Engineer: One glutamate, on a helix of the transcriptional activator HlyU from Glaciecola, meets all three heavy-chain CDR loops of this antibody Fv.

The target is: MDLKKLENSSKEAESLLKTLANSNRLMILCYLIKGPMTVSGLSESLALSQSAVSQHLLRLKQSNIVLVESKGKHAWYRIDSAEVTALMAVIQLIYCRNEEDLL

The starting binder is: VH: QVQLVQSGAEVKKPGASVKVSCKASGYSFAFSSINWVRQAPGQGLEWMGWISILFGRTNYAQKVQGRVTMTADTSTSTAYMDLRSLRSDDTAVYYCARLSPPGYFSDLRLTYVWGQGTTVTVSS VL: DIVMTQTPLSLSVTPGQPASISCKSSQSVVNDESITLLYWYLQKPGQPPQLLIYEGEYRASGVPDRFSGSGSGTDFTLKISRVEAEDVGIYYCMQSLDPPYTFGQGTKVEIK

Predicted starting complex, target first:
Amino acid sequence: MDLKKLENSSKEAESLLKTLANSNRLMILCYLIKGPMTVSGLSESLALSQSAVSQHLLRLKQSNIVLVESKGKHAWYRIDSAEVTALMAVIQLIYCRNEEDLL
Amino acid sequence: QVQLVQSGAEVKKPGASVKVSCKASGYSFAFSSINWVRQAPGQGLEWMGWISILFGRTNYAQKVQGRVTMTADTSTSTAYMDLRSLRSDDTAVYYCARLSPPGYFSDLRLTYVWGQGTTVTVSS
Amino acid sequence: DIVMTQTPLSLSVTPGQPASISCKSSQSVVNDESITLLYWYLQKPGQPPQLLIYEGEYRASGVPDRFSGSGSGTDFTLKISRVEAEDVGIYYCMQSLDPPYTFGQGTKVEIK
């Protein structure tokens, strides 16, 4: 067993978990599971200011969790991590089910 | 077709409460928000607050903070605004509205709609 | 709170003539993505507000091309190139950059 490789994997996992350990960022990702969204769309959907949403999206982008793509005049954010998509699928079963499951 | 249809007019006495309903159709209600805006007779438009439907998260204008509760029922696609301790200066037309910029990519065309309004009259 | 100031508050226009309404915000209504969160509504008598212009310059669906929006940052203008009888009502600007969302005082447009 390569102890240096194990330590590096632990640090990467810790960094990912710290990025996800924020209720607003988790809610953003919950919406992004359904499809790409703009800052303004997330702002109203989450009842958060434009600047607060932008700060959270910047954090997610810097961690390579989301990608931004320009279409027309708008910047669209989407999840760009298979690992986070899988994690959010589990979280979505708890919090972001269909329209009738709000537990 | 995206629609917001509100409950009918109400006449209330001071100190009472009113609950206005807003039924949505033609879009994904759960992944959206609803804004409430009121207009007193002869006055301009005043934003009262909004509710994020999926999580029930609310943000209220300071003027009505403590007297208003905004809720939603995803099973009926209906949002509610409950205003308590009514005063005569709460007499207004109350609107529910989608005020958000474009939401999900496929829904760009349908993000801006208002209900027909609900007249609430508070008089002794 | 972002204060929205409209001028004039009342406008009487000869049919077929242009009209222009100014809206000034107390601070920029442009978000970090360079999107202008400024909207124009017309409220016809007895009706809810209807969207005319979104994001400062784009006409909403079904809005005639005689309506145009322009401006930047804090200064915005709604123009009606030729006022018609159906354009009578109260015009509002609104910002949705930062809660509380706020409206201008309204501009009443009448035909003389």
């Amino acid at each position: 067993m390569d102890l240096k490789k194990l330590e590096n994997s632990s640090k990467e996992a810790e960094s990912l978990l710290k990025t996800l350990a924020n209720s607003n960022r988790l809610m953003i990702l919950c919406y992004l599971i359904k499809g790409p969204m703009t800052v303004s769309g997330l702002s109203e959907s989450l009842a958060l200011s434009q600047s607060a949403v932008s700060q959270h999206l910047l954090r997610l982008k810097q961690s390579n969790i989301v990608l931004v793509e320009s279409k027309g005049k708008h910047a669209w954010y989407r999840i760009d991590s298979a690992e986070v998509t899988a994690l959010m699928a589990v979280i979505q079963l708890i919090y972001c089910r269909n329209e009738e499951d709000l537990l | 077709q995206v629609q917001l249809v509100q409950s009918g007019a109400e006449v209330k006495k001071p100190g009472a409460s009113v609950k206005v309903s807003c039924k949505a159709s033609g879009y994904s209600f759960a992944f959206s928000s609803i804004n409430w805006v009121r207009q007193a007779p002869g006055q301009g438009l005043e934003w009262m607050g909004w509710i994020s439907i999926l999580f029930g998260r609310t943000n209220y204008a300071q003027k009505v903070q403590g007297r208003v509760t905004m809720t939603a029922d995803t099973s009926t696609s209906t949002a509610y605004m409950d205003l308590r301790s009514l005063r005569s200066d709460d007499t207004a037309v109350y609107y529910c509205a989608r005020l958000s910029p474009p939401g999900y990519f496929s829904d760009l065309r349908l993000t801006y709609v208002w209900g027909q309004g609900t007249t609430v009259t508070v008089s002794s | 709170d972002i204060v929205m100031t409209q001028t004039p508050l009342s406008l009487s226009v000869t049919p077929g003539q242009p009209a222009s309404i100014s809206c000034k915000s107390s601070q920029s209504v442009v978000n970090d993505e360079s999107i202008t969160l400024l909207y124009w509504y017309l409220q016809k008598p007895g009706q809810p507000p209807q969207l005319l212009i979104y994001e400062g310059e784009y006409r909403a669906s079904g809005v005639p091309d005689r309506f145009s929006g322009s401006g930047s940052g804090t200064d915005f203008t709604l123009k009606i190139s030729r006022v018609e009888a159906e354009d009578v009502g109260i015009y509002y600007c609104m910002q949705s950059l930062d809660p509380p969302y706020t409206f201008g005082q309204g501009t009443k447009v009448e035909i003389k």

Analyst: Every structure and every verdict on binding here comes from computation, not measurement. Numbering runs sequentially along each chain rather than following an antibody scheme, and "heavy" or "light" marks a binder residue.

Engineer: Heavy Ser100, in CDR-H3, lies against that glutamate, target Glu44, and hydrogen-bonds to it. Is it true that p.Ser100Tyr would leave binding unaffected?

Analyst: Yes, predicted binding is essentially unaffected, so the starting design remains the incumbent, our best so far. Tyrosine only grazes target Glu44. Contacts elsewhere are both lost and gained, including a new salt bridge from light Glu57 to target Lys73, and may balance out.

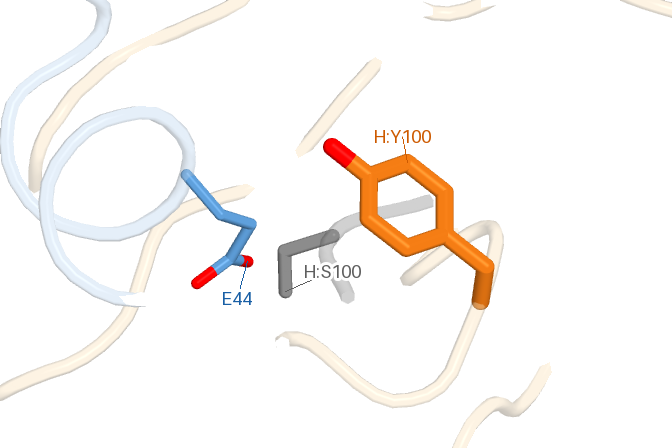
Heavy p.Ser100Tyr near target Glu44, with the old binder overlaid on the new pose, the old side chain gray, the new one orange and the target blue. Each close-up shows one of several predicted models, with close polar atoms joined by dashes; the text follows the consensus of the predictions, so the two can differ.

Engineer: Heavy Gly103, in the same loop, brushes target Pro36, Met37, Gly41 and Trp76. Could p.Gly103Arg give a tighter hold?

Analyst: No, a looser hold is predicted, and glycine stays. The mutant cannot be placed reliably on the target; arginine may be too bulky here.

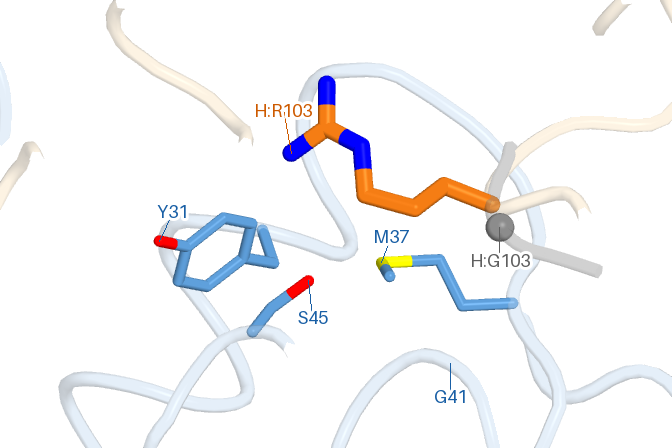
Heavy p.Gly103Arg with target Tyr31, Met37, Gly41 and Ser45.

Engineer: Heavy Ser33, in CDR-H1, hydrogen-bonds to both the side chain and backbone of target Glu44. In your opinion, does p.Ser33Asp push affinity up or down?

Analyst: Far down, by the prediction, so serine stays. No dependable bound arrangement emerges. Aspartate probably removes a hydrogen-bond donor while setting one negative charge against another.

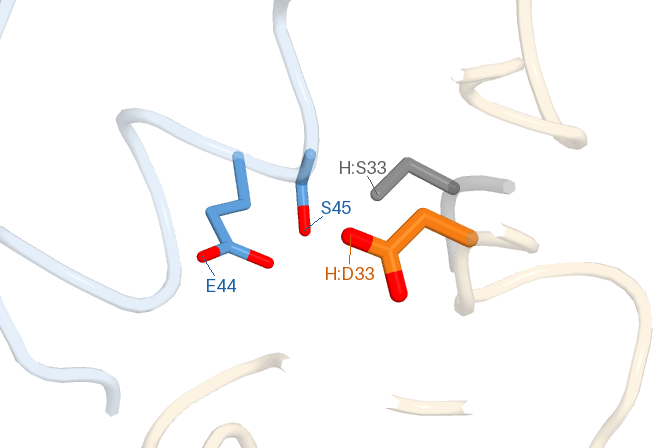
Heavy p.Ser33Asp with target Glu44 and Ser45.

Engineer: Heavy Ser52, in CDR-H2, touches target Leu46 and hydrogen-bonds to target Tyr31 and the Ser45 backbone. Relative to the incumbent, would p.Ser52Val raise or lower binding?

Analyst: It is expected to lower it greatly, so this serine stays too. The mutant's placement is uncertain, but valine has no hydroxyl for those bonds, and its branched side chain may crowd the site.

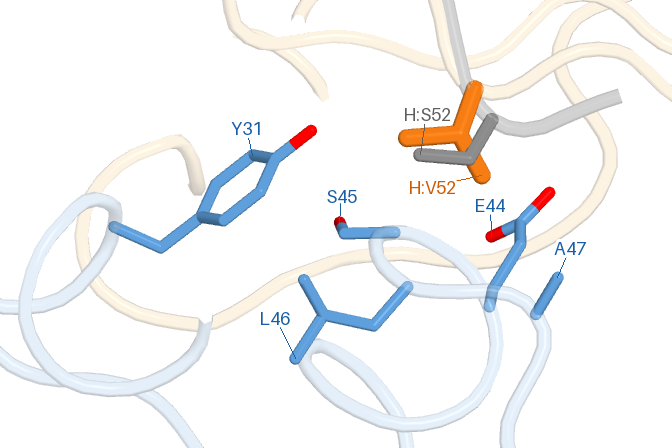
Heavy p.Ser52Val with target Tyr31, Ser45 and Leu46.

Engineer: Heavy Leu108, in CDR-H3, rests on target Trp76. What would you expect from p.Leu108Asn?

Analyst: Expect roughly unchanged binding; the incumbent stands. Asparagine finds no lasting contact, and a hydrogen bond and a salt bridge disappear elsewhere. The leucine's packing seems dispensable.

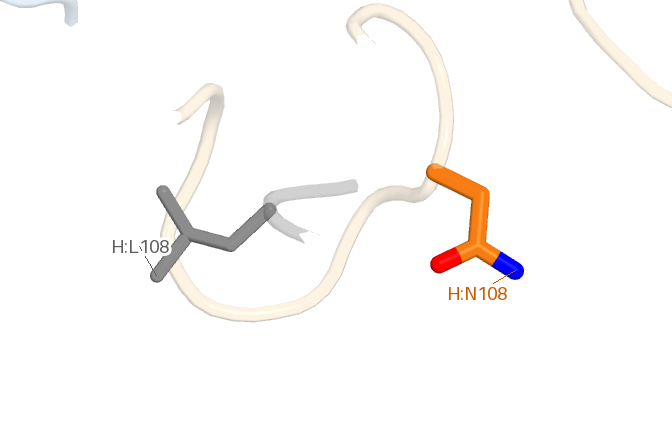
Heavy p.Leu108Asn, with the old binder overlaid on the new pose and no target residue near enough to draw.

Engineer: Light Tyr58, in CDR-L2, leans on target Lys73. Is it true that p.Tyr58Asp would leave binding unaffected?

Analyst: No, predicted binding rises, and this mutant becomes the incumbent. Aspartate forms a salt bridge with the lysine, which apparently suits that positive charge better than an aromatic ring does.

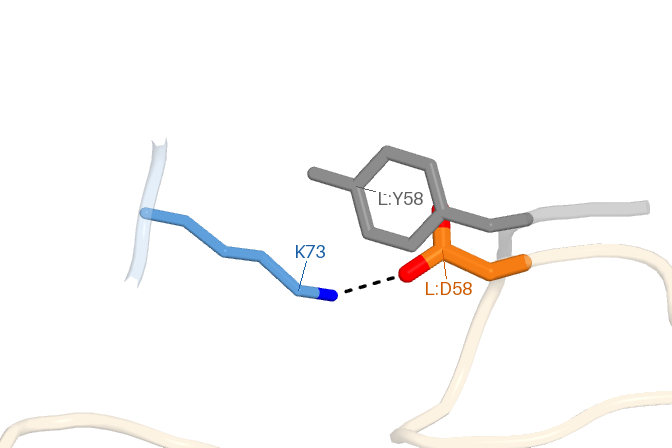
Light p.Tyr58Asp with target Lys73.

Engineer: Heavy Phe31, in CDR-H1, contacts target Tyr31, Lys34 and Asp101. Could p.Phe31Tyr tighten the hold?

Analyst: No, the modelled hold stays similar, and the incumbent is kept. The ring still meets target Tyr31 and Lys34, and heavy Ser100 gains hydrogen bonds to target Glu44, but the added hydroxyl alone seems to offer little.

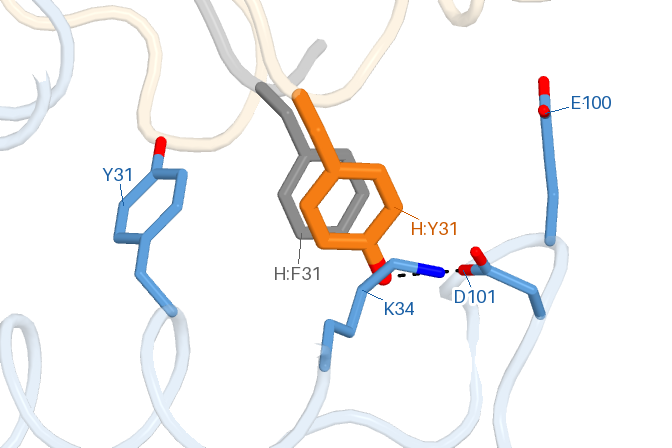
Heavy p.Phe31Tyr with target Tyr31, Lys34, Glu100 and Asp101.

Engineer: Now take heavy p.Phe31Tyr/p.Tyr104Trp with light p.Glu33Asp/p.Ser34Gly. Heavy Phe31 sits as before, and heavy Tyr104, in CDR-H3, covers target Gly35 and Met37. In CDR-L1, light Glu33 touches target Val39 and hydrogen-bonds to target Tyr77, while light Ser34 has no stable partner. Does affinity go up or down?

Analyst: Up, as computed, and all four substitutions enter the incumbent. Heavy Trp104 lies against target Tyr31, Lys34 and Gly35. Heavy Tyr31 adds hydrogen bonds to target Ser45 and the Glu100 backbone. Light Asp33 keeps the bond to target Tyr77 and nestles against it and target Ala75, while light Gly34 stays unengaged. Broader aromatic packing may help, but no single substitution can take the credit.

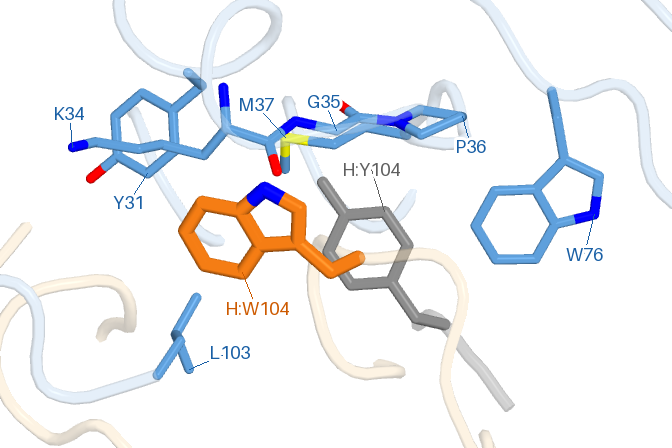
Heavy p.Tyr104Trp with target Tyr31, Lys34, Gly35 and Met37.

Engineer: Consider heavy p.Phe55Tyr/p.Arg98Lys with light p.Asp33Val/p.Ile35Leu. Heavy Phe55, in CDR-H2, sits among target Met27, Cys30, Tyr31 and Leu46, and heavy Arg98, in CDR-H3, skims target Glu44. Light Asp33 holds target Ala75 and Tyr77, and light Ile35 meets target Lys73 and His74. Would these raise or lower binding relative to the incumbent?

Analyst: Neither; predicted binding is about level, and none is kept. The binder shifts, trading some contacts for new hydrogen bonds from CDR-H2. Heavy Tyr55 retains only target Tyr31, heavy Lys98 has no consistent contact, light Val33 hardly reaches the old partners, and light Leu35 keeps both of isoleucine's. Gains may offset losses.

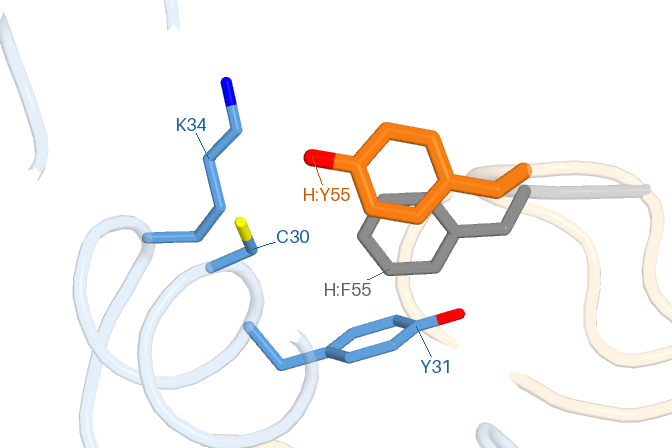
Heavy p.Phe55Tyr with target Cys30, Tyr31 and Lys34, the old binder overlaid on the new pose.

Engineer: Light Pro99, in CDR-L3, touches target Ser49. What would you expect from p.Pro99Leu?

Analyst: Expect weaker binding, so proline stays. Leucine still reaches that serine, but heavy Tyr31 loses its packing against target Tyr31 and Lys34, and heavy Ser33 its bond to the target Glu44 backbone. Proline's rigidity may help seat both chains.

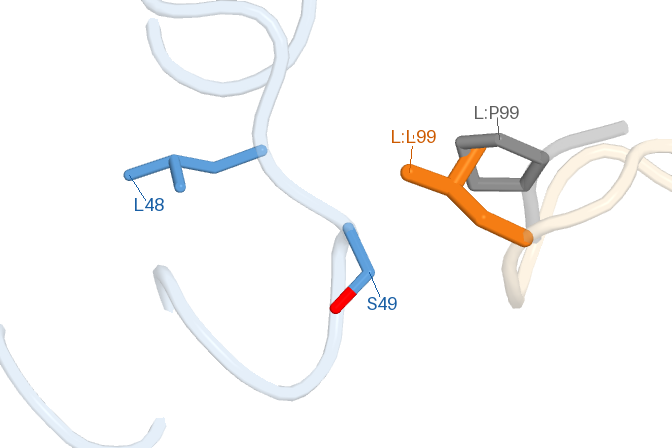
Light p.Pro99Leu with target Leu48 and Ser49.

Engineer: Heavy Gly103 now skims target Thr38 as well as its earlier neighbours. Is it true that p.Gly103Ser would leave binding unaffected?

Analyst: Yes, essentially unaffected in the prediction, and glycine remains. Serine just brushes target Gly41 and Trp76. Given the arginine result, there seems to be room for a small side chain but not a long, charged one.

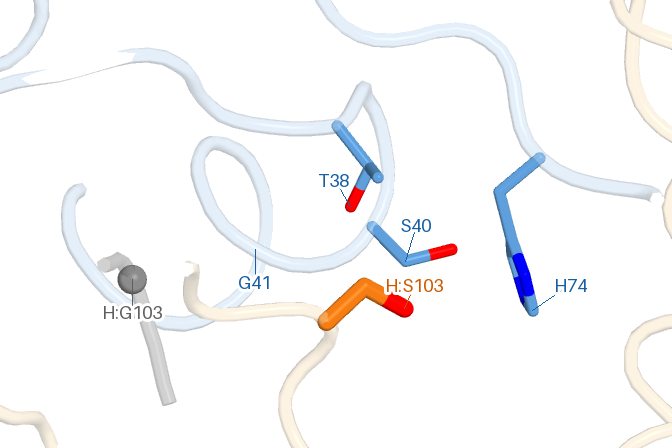
Heavy p.Gly103Ser with target Thr38, Ser40, Gly41 and His74, the old binder overlaid on the new pose.

Engineer: Heavy Arg57, in CDR-H2, hydrogen-bonds to target Asn24 and the Leu46 backbone, and lies along target Met27, Ala47 and Leu48. Could p.Arg57Asn give a tighter hold?

Analyst: No, the predicted hold stays similar, and arginine is retained. Asparagine keeps only the contact with target Met27. The contacts do not explain why that loss costs so little.

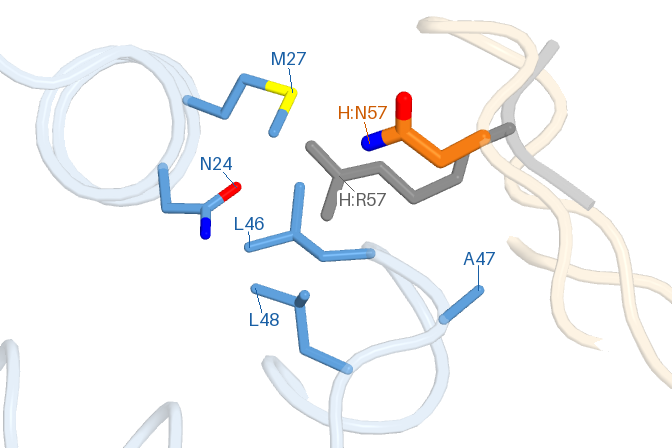
Heavy p.Arg57Asn with target Asn24, Met27, Leu46, Ala47 and Leu48.

Engineer: In the current incumbent, heavy Ser100 simply rests against target Glu44. Does p.Ser100Tyr push affinity up or down in this setting?

Analyst: Neither direction, the prediction suggests, so serine remains. Tyrosine grazes target Ser40 and Glu44, while heavy Pro101 and Trp104 each lose some packing. Again, the larger ring seems to find nothing useful.

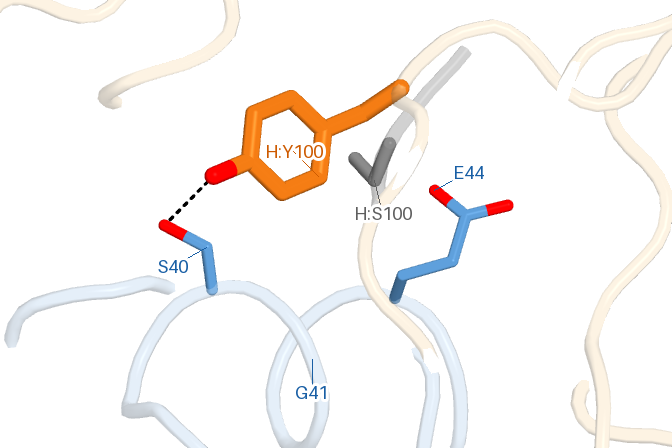
Heavy p.Ser100Tyr with target Ser40, Gly41 and Glu44.

Engineer: Take heavy p.Leu54Ile/p.Phe105Trp/p.Ser106Ala with light p.Asp33Gly. Heavy Leu54, in CDR-H2, touches target Tyr31. In CDR-H3, heavy Phe105 contacts target Pro36, Lys71 and Trp76, with a backbone hydrogen bond to that proline, while heavy Ser106 has no regular partner. Light Asp33 still holds target Ala75 and Tyr77. Relative to the incumbent, would binding rise or fall?

Analyst: It is expected to fall, so none is carried forward. Heavy Ile54 only skims target Tyr31 and Arg97, the other three make no lasting contact, and light Asn31 loses its packing against target Gln50. These losses probably add up, but the blame cannot be assigned to one substitution.

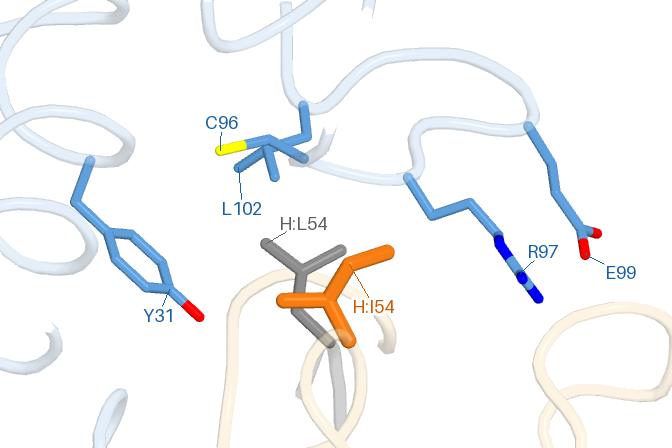
Heavy p.Leu54Ile with target Tyr31, Cys96 and Arg97.

Engineer: Light Asn31, in CDR-L1, lies against target Gln50 and hydrogen-bonds to it. What would you expect from p.Asn31Asp?

Analyst: Expect much weaker binding; asparagine stays. Aspartate bonds to target Ser40 instead, light Leu37 also loses target Gln50, and some heavy-chain contacts go. The two side chains are alike in size, so the lost amide donor or the added charge is the likely cause.

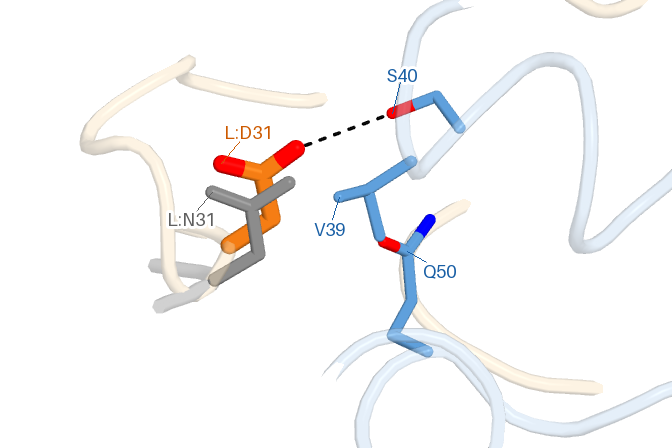
Light p.Asn31Asp with target Val39, Ser40 and Gln50.

Engineer: Light Tyr101, in CDR-L3, makes no consistent contact with the target. Is it true that p.Tyr101Lys would leave binding unaffected?

Analyst: No, predicted binding rises, making this mutant the incumbent. Lysine forms a salt bridge with target Glu44, and light Leu97 gains a backbone hydrogen bond with target Gln50. The flexible, positive side chain probably supplies a countercharge that tyrosine cannot.

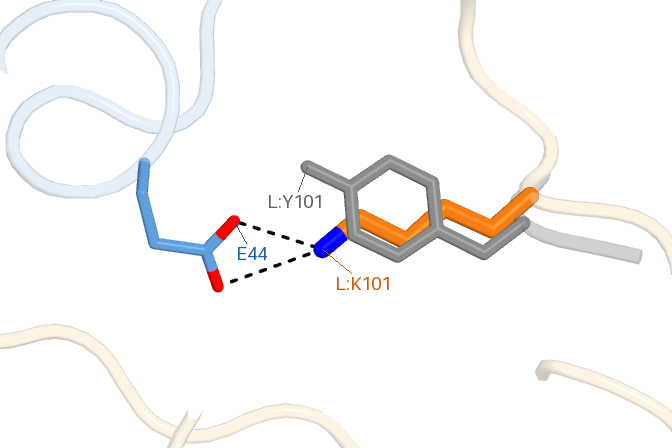
Light p.Tyr101Lys with target Glu44.

Engineer: Which design comes out best overall?

Analyst: This incumbent, carrying heavy p.Phe31Tyr/p.Tyr104Trp and light p.Glu33Asp/p.Ser34Gly/p.Tyr58Asp/p.Tyr101Lys. It is predicted to bind far better than the starting design, with a confidently modelled interface.

Its sequence is: VH: QVQLVQSGAEVKKPGASVKVSCKASGYSFAYSSINWVRQAPGQGLEWMGWISILFGRTNYAQKVQGRVTMTADTSTSTAYMDLRSLRSDDTAVYYCARLSPPGWFSDLRLTYVWGQGTTVTVSS VL: DIVMTQTPLSLSVTPGQPASISCKSSQSVVNDDGITLLYWYLQKPGQPPQLLIYEGEDRASGVPDRFSGSGSGTDFTLKISRVEAEDVGIYYCMQSLDPPKTFGQGTKVEIK

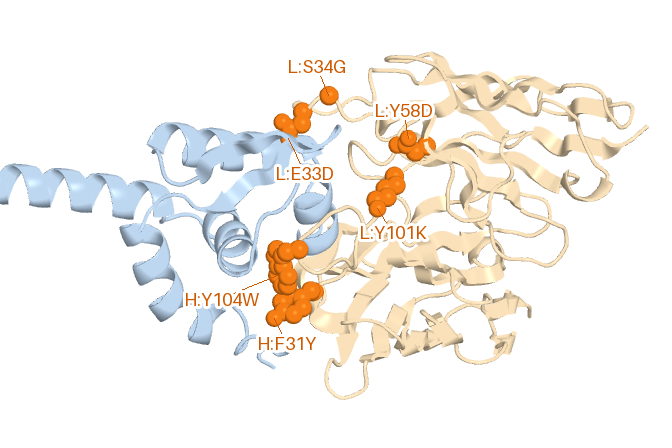
The whole final complex, with the target pale blue, the binder pale orange and the side chains that differ from the start as orange spheres.

Engineer: What does this target want from a binder?

Analyst: The predictions favor opposite charges at two places: lysine at light 101 for target Glu44, and aspartate at light 58 for target Lys73. They also favor small, neutral hydrogen-bonding side chains: heavy Ser33 for target Glu44, heavy Ser52 for the target Ser45 backbone, and light Asn31 for target Gln50. Aromatic rings at heavy 31, 55, 104 and 105 cover the patch around target Tyr31, though their separate contributions remain unresolved.

Heavy 57, 100 and 108 tolerate the substitutions tried, without predicted gain. The predictions argue against aspartate at heavy 33 or light 31, valine at heavy 52, a side chain as bulky as arginine at heavy 103, and trading light Pro99 for leucine.